Q: The target is a nucleotidyltransferase domain-containing protein from Bacteroidota, with this sequence: MLHDYVDICRELVLSTIDSNRYAVFLFGSRARGNHFPHSDIDIGLWGNEEMDARTMLDLEEALENSMIPYKVDLVDFKRTDESFRKVALENIVIWNSPPAFHWPLTTTTVH

The binder is a nanobody, numbered sequentially along its chain, and starts as: QVQLQESGGGLVQAGGSLRLSCAASRSDLIIRVLNWYRQPPGMQRELVATITESDLTLYADSVKGRFTISRDRARNTVYLQMNSLKPEDTGVYYCNARILDLLTGEKRAYWGQGTQVTVSS

Predicted starting complex, target first:
Amino acid sequence: MLHDYVDICRELVLSTIDSNRYAVFLFGSRARGNHFPHSDIDIGLWGNEEMDARTMLDLEEALENSMIPYKVDLVDFKRTDESFRKVALENIVIWNSPPAFHWPLTTTTVH
Amino acid sequence: QVQLQESGGGLVQAGGSLRLSCAASRSDLIIRVLNWYRQPPGMQRELVATITESDLTLYADSVKGRFTISRDRARNTVYLQMNSLKPEDTGVYYCNARILDLLTGEKRAYWGQGTQVTVSS
């Protein structure tokens, strides 16, 4: 049957991170809908503090041990600058939004 | 304590079937994502099948159409039905699951201890 590797990726990431502390979203070409078939899966992680190294290693290991055939790029948005965020947030798919997290006003979500 | 226990392995003739089980030790442990791996003799462990919390499934190409992963939420158990077994399916089968512990709120990955599957010609 058809497999949606992006949905598998979402469930794997959400099974790993603390959903009360981090916003999680898809961005990049797959969120815009103009990706090549083998394009990277770009995932944003955004909390009040930088993601700790242990959690990043756990996520990387989980994704590496999966059957997702594409490169999965995990980006800690706490560590990004404003110019990167402006472009990246033009088209996102929100996977998790903690109650206390507020998105920049210029954020554009897609279905 | 969180424990995963595999069962259902054994010796079977080529063309036969086995059903492996992986059970979590307490009912308040939520299996989010569960993987079956196998380690053939003298080889590295390889991913065989995955089931997610929403029951999305993926299979290695070598087992597609022969193996089926499923879960019974009431028994807190995930199964691997293995049909049309071949000698190259021989190995130790491990479950690996990402679990939410409802008592502590922790999300962690756990490995079972493995169950031997031997397929003779």

Where does it sit?

A: On a largely helical patch, including the target's I8, E11, L12 and S15 and the loop residue M67. All structures and binding verdicts here come from computation rather than measurement.

Q: Trial 1 is R98→T in the binder's CDR3, where arginine lies against target S15 and T16 and hydrogen-bonds to T16. Is it worth synthesizing for tighter binding?

A: No, it is predicted to bind worse. No reliable pose emerges; threonine may be too short to reach those residues.

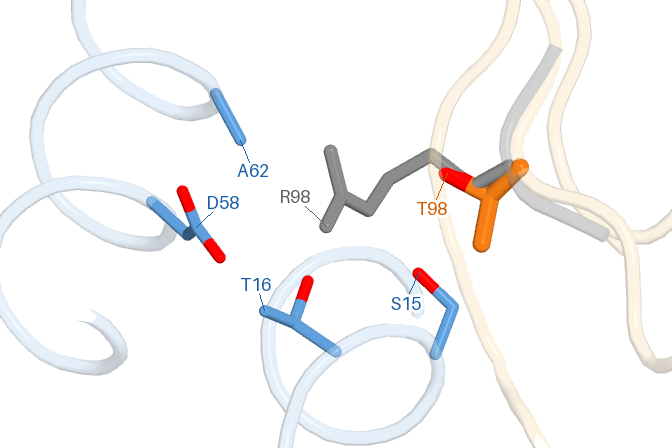
R98→T near target S15, T16, D58 and A62, with the old side chain gray, the new one orange and target residues blue. Here and below, any dashes link polar atoms that lie close in one sampled model; only those that persist from model to model count as bonds in the text.

Q: Trial 2 is V33→H in CDR1, where valine rests on target L12. Gain, loss or neutral?

A: A predicted loss, with no dependable placement. A larger, polar ring probably suits L12 less than compact, nonpolar valine does.

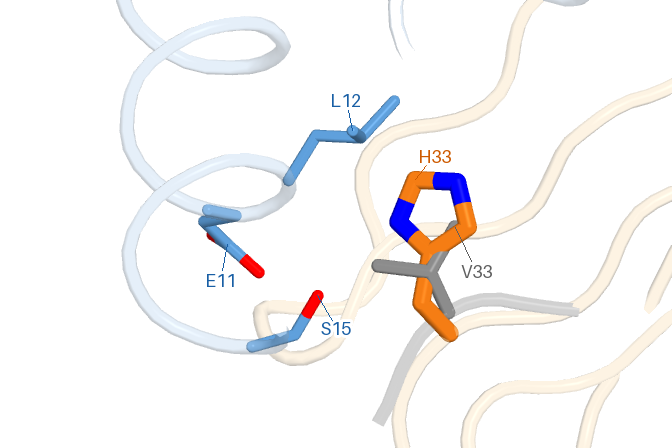
V33→H beside target E11, L12 and S15.

Q: Trial 3 is Y59→E in CDR2, where tyrosine grazes target M67. Is binding tightened or loosened?

A: Tightened, by the look of the prediction, so this becomes the running best. Glutamate also just grazes M67, leaving the gain unexplained.

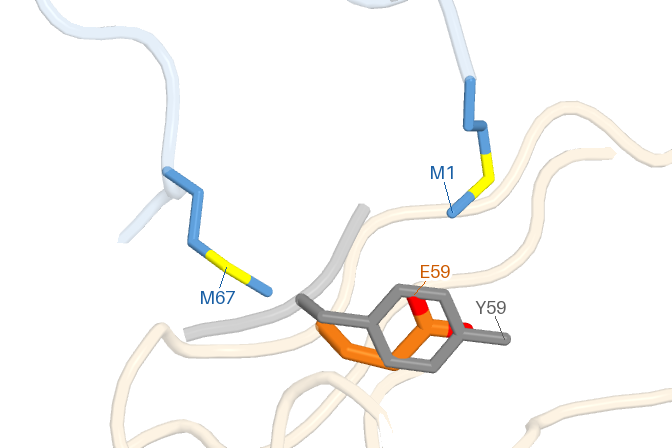
Y59→E with target M1 and M67.

Q: Trial 4 is R98→H. The arginine now touches target S15, hydrogen-bonds to T16 and forms a salt bridge with D58. Is the mutation worth keeping?

A: No, predicted binding declines and the pose is uncertain. Histidine may not replace arginine's reach and charge in this design.

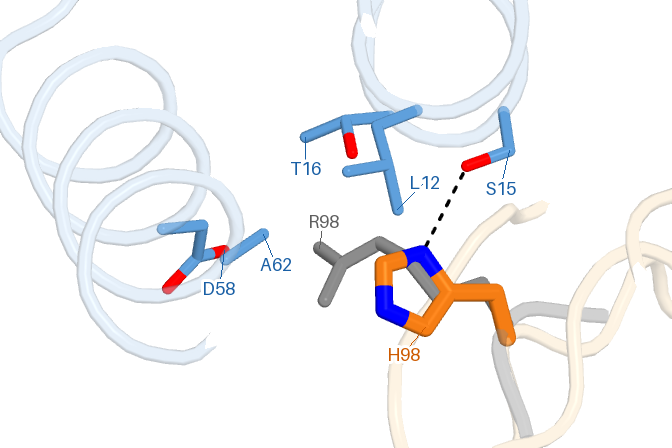
R98→H near target S15, T16 and D58.

Q: Trial 5 is V33→N, replacing the valine on target L12. How does it affect recognition?

A: Predicted recognition suffers badly, and no convincing pose appears. A polar amide is probably a poor partner for leucine.

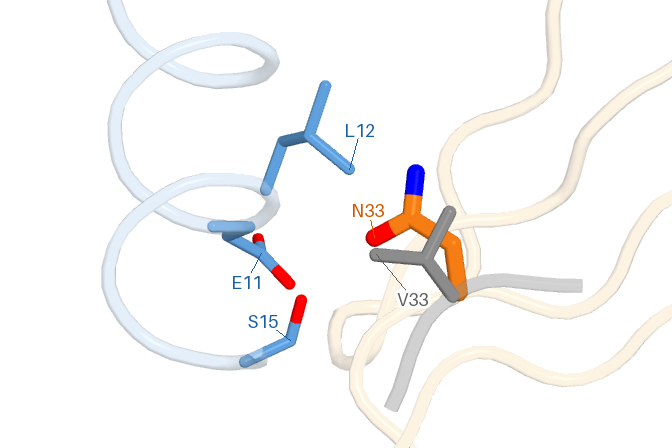
V33→N beside target E11, L12 and S15.

Q: Trial 6 is R32→L in CDR1, where arginine leans on target S15. Is this one worth making?

A: Likely so: it is predicted to bind better and becomes the running best. Leucine keeps the S15 contact, although hydrogen bonds from binder R98 to target T16 and binder K107 to target S19 disappear. Packing here apparently needs no charge, but the contacts don't account for the gain.

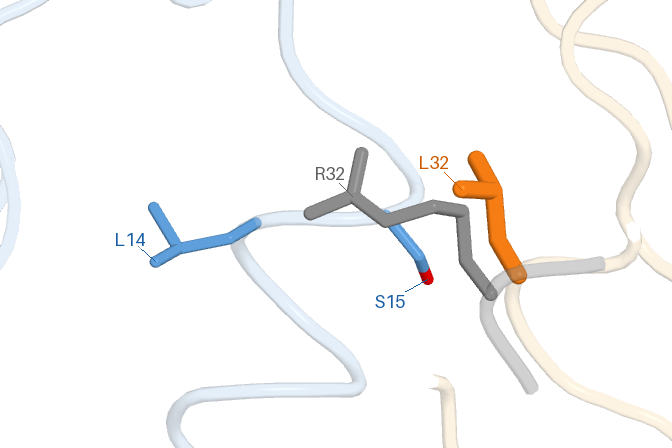
R32→L with target L14 and S15.

Q: Trial 7 pairs L56→I with E59→Y in CDR2. The leucine sits against target D7 and I8, and the glutamate brushes M67. How would you label the pair?

A: As a computed loss. Isoleucine touches target H3 and I8 but leaves D7, tyrosine brushes M67, and binder L58 loses target H3. Branching nearer the backbone may fit less well, but the pair also undoes an earlier gain, so neither mutation alone can be blamed.

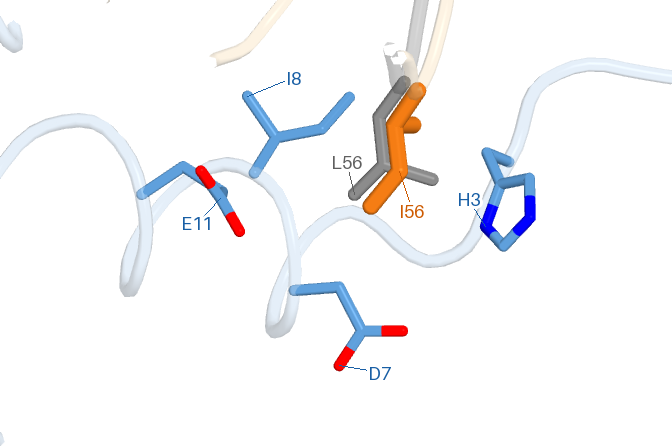
L56→I among target H3, D7, I8 and E11.

Q: Trial 8 combines L29→I with R98→H. L29, in CDR1, has no lasting target contact, while R98 touches target S15 and T16 and pairs with D58. Tighter or looser?

A: Tighter, as modelled, and both enter the running best. Histidine rests on S15 and hydrogen-bonds to S15 and T16, while I29 makes no steady contact. Binder V33 gains contact with target S15, and binder K107 regains its bond to target S19. Since R98→H alone fares worse in trial 4, its fit may depend on the binder's I29, L32 or both.

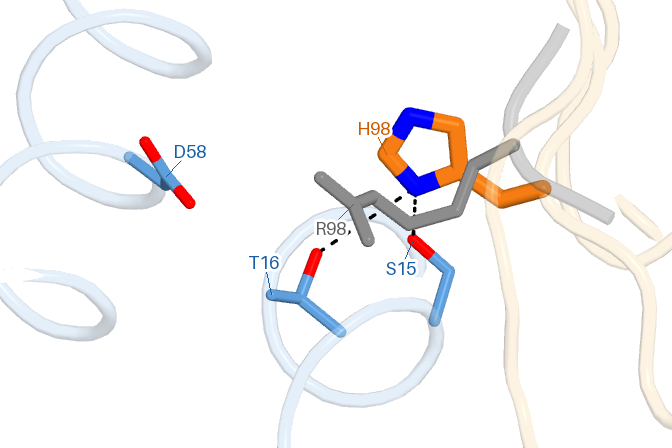
R98→H with target S15, T16 and D58.

Q: Trial 9 brings I30→T in CDR1 and L58→A in CDR2. I30 has no consistent target contact, and L58 nestles against target H3, Y5, I8 and M67. Are they worth adopting?

A: Yes, predicted binding improves, and both carry forward. T30 still lacks a steady contact, alanine keeps only M67, and binder H98 loses its bond to target T16. These lost contacts don't explain an improvement, and the credit can't be divided.

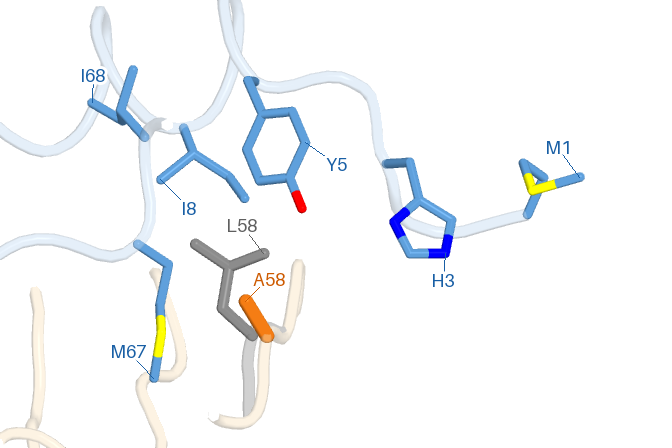
L58→A near target H3, Y5, I8 and M67.

Q: Trial 10 is K107→L in CDR3. The lysine touches target S15 and hydrogen-bonds to S19 and the backbone of L14 and I17. What happens to recognition?

A: It is expected to suffer. The pose shifts, putting leucine against target D58. Binder L32 meets target L12, binder N35 and Y37 bond to the backbone of target N65, and binder H98 leaves target S15. Leucine's side chain cannot donate hydrogen bonds, so an anchor is probably lost.

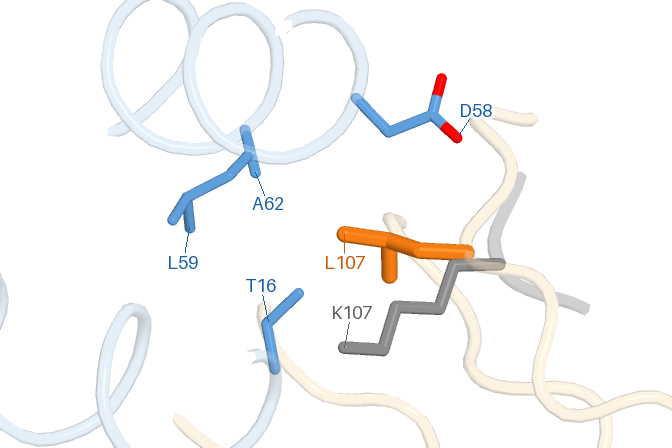
K107→L with target T16, D58, L59 and A62.

Q: Trial 11 puts V33→N into the running best, whose valine still meets target L12. Is it worth synthesizing here?

A: No, predicted binding is far worse, with no trustworthy pose. The intervening mutations don't seem to relax the preference for nonpolar contact at L12.

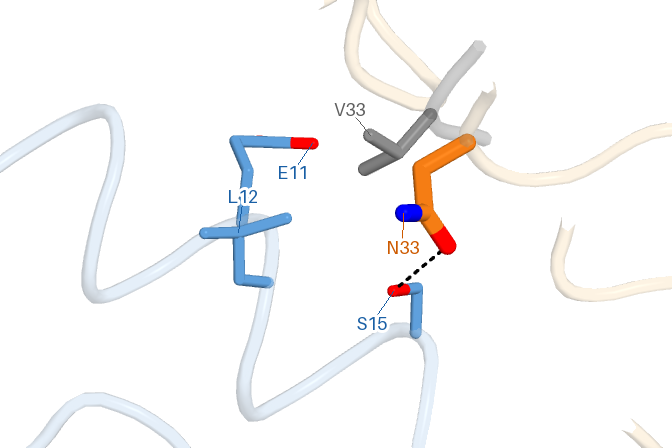
V33→N near target E11, L12 and S15.

Q: Trial 12 joins T57→V in CDR2 with K107→G. The threonine skims target I8, while the lysine touches target S15 and bonds to L14, I17 and S19. Gain, loss or neutral?

A: A large predicted loss, and the binder can't be placed reliably. Losing lysine's hydrogen bonds is a plausible cause, consistent with trial 10, though T57→V may contribute.

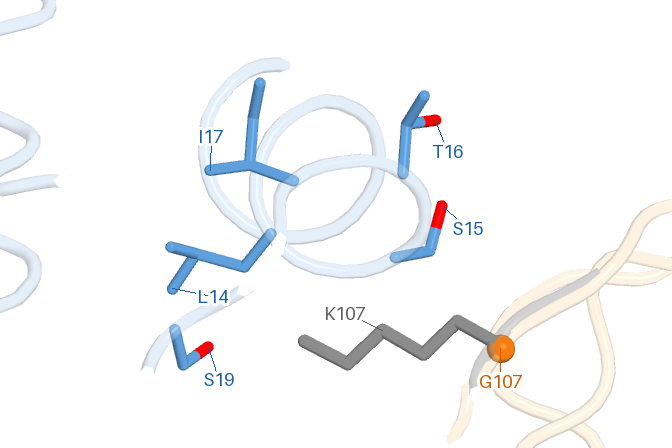
K107→G with target L14, S15, I17 and S19.

Q: Trial 13 is L56→F with E59→D. The leucine lies on target D7 and I8, and the glutamate grazes M67. Does binding tighten or loosen?

A: It loosens greatly in the prediction. Phenylalanine contacts target H3, D4 and I8, aspartate brushes H3 and M67, and binder T52 loses target I8. The bulky ring may disturb CDR2 packing, but its effect isn't isolated.

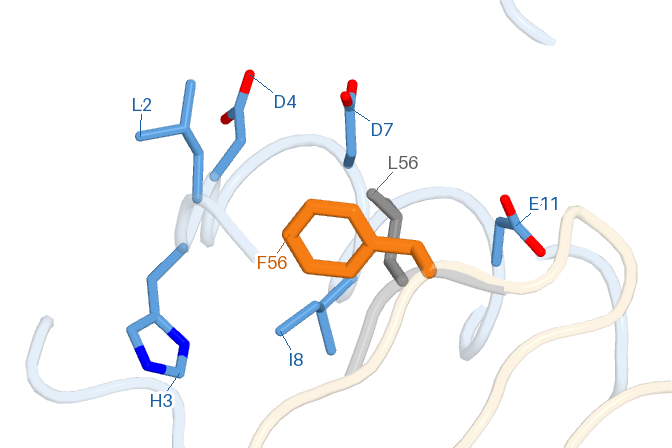
L56→F among target H3, D4, D7 and I8.

Q: Trial 14 pairs L56→M with T57→V, changing the leucine on target D7 and I8 and the threonine skimming I8. Would they be worth keeping?

A: No, modelled binding declines. Methionine keeps D7 and I8 and adds target E11, and valine's backbone hydrogen-bonds to target H3. The added contacts leave the decline unexplained.

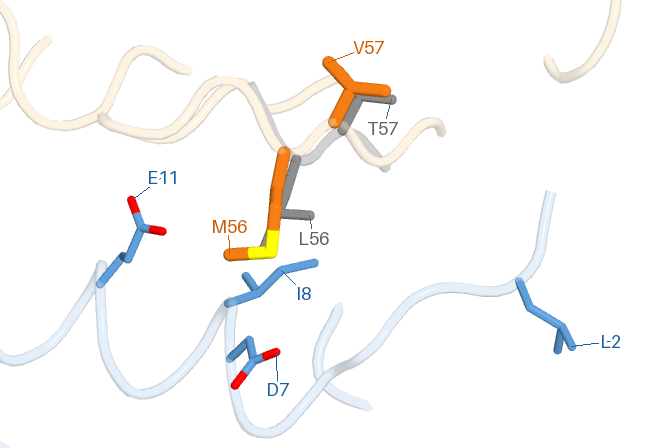
L56→M and T57→V near target D7, I8 and E11.

Q: Trial 15 is L56→M alone, again replacing the leucine on target D7 and I8. How does recognition respond?

A: Predicted recognition suffers. Methionine again touches D7, I8 and E11, and is unfavorable even without T57→V. Its flexible chain may fit less snugly than leucine.

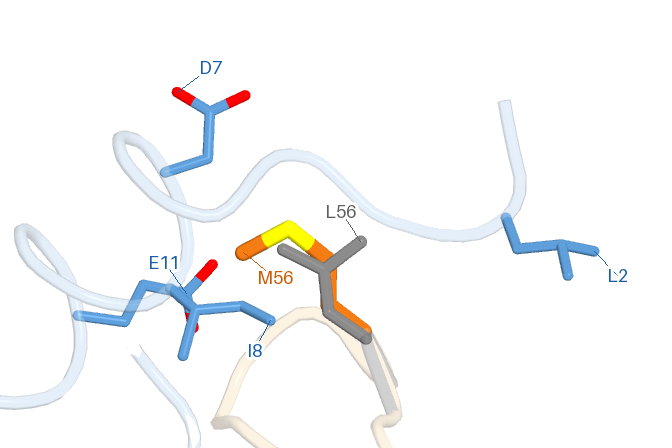
L56→M near target D7, I8 and E11.

Q: Trial 16 is T52→R in CDR2, where threonine touches target I8 and E11 and hydrogen-bonds to E11. Is it worth making for tighter binding?

A: No, it is predicted to bind far worse, with no credible pose. Although arginine could in principle pair with E11, it is probably too large for this spot.

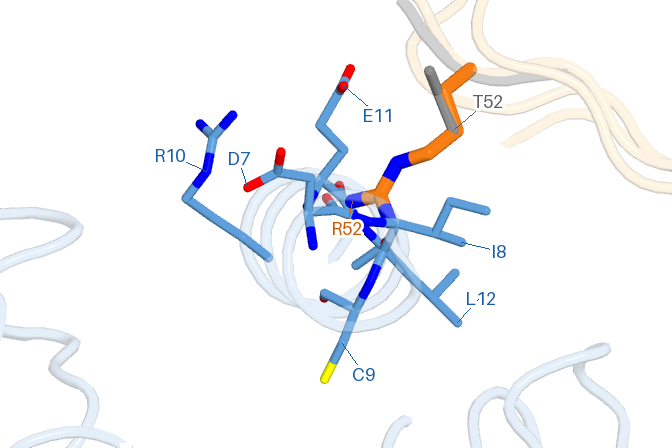
T52→R with target D7, I8, E11 and L12.

Q: Which design is best overall?

A: The one from trial 9, carrying L29→I, I30→T, R32→L, L58→A, Y59→E and R98→H. Its interface is confidently modelled, and its predicted binding is far better than the start's. Its sequence is: QVQLQESGGGLVQAGGSLRLSCAASRSDITILVLNWYRQPPGMQRELVATITESDLTAEADSVKGRFTISRDRARNTVYLQMNSLKPEDTGVYYCNAHILDLLTGEKRAYWGQGTQVTVSS

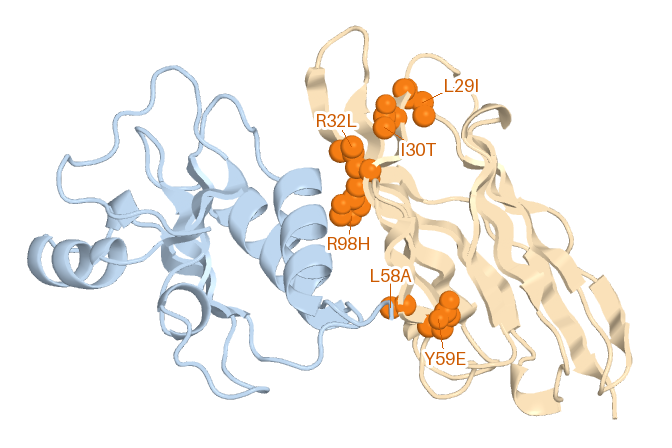
The whole final complex, with the target pale blue, the binder pale orange and side chains that differ from the start as orange spheres.

Q: What does this target want from a binder?

A: The predictions favor well-fitted nonpolar side chains along its helix: binder V33 on target L12, L56 on target D7 and I8, and L32 on target S15. Binder L47 and A58 cover target M67.

They also favor keeping the polar anchors. Target E11 takes hydrogen bonds from the binder's small hydroxyl residues T52 and S54 and from the CDR2 backbone, while binder K107 bonds to target L14, I17 and S19. Binder H98 bonds to target S15, but is favored only in designs that also have I29 and L32. Glutamate is preferred to tyrosine at binder position 59, for unclear reasons.

In the binder, the predictions argue against polar residues at 33, arginine at 52, replacing L56 and removing K107. Extra contacts alone are no guarantee of better predicted binding.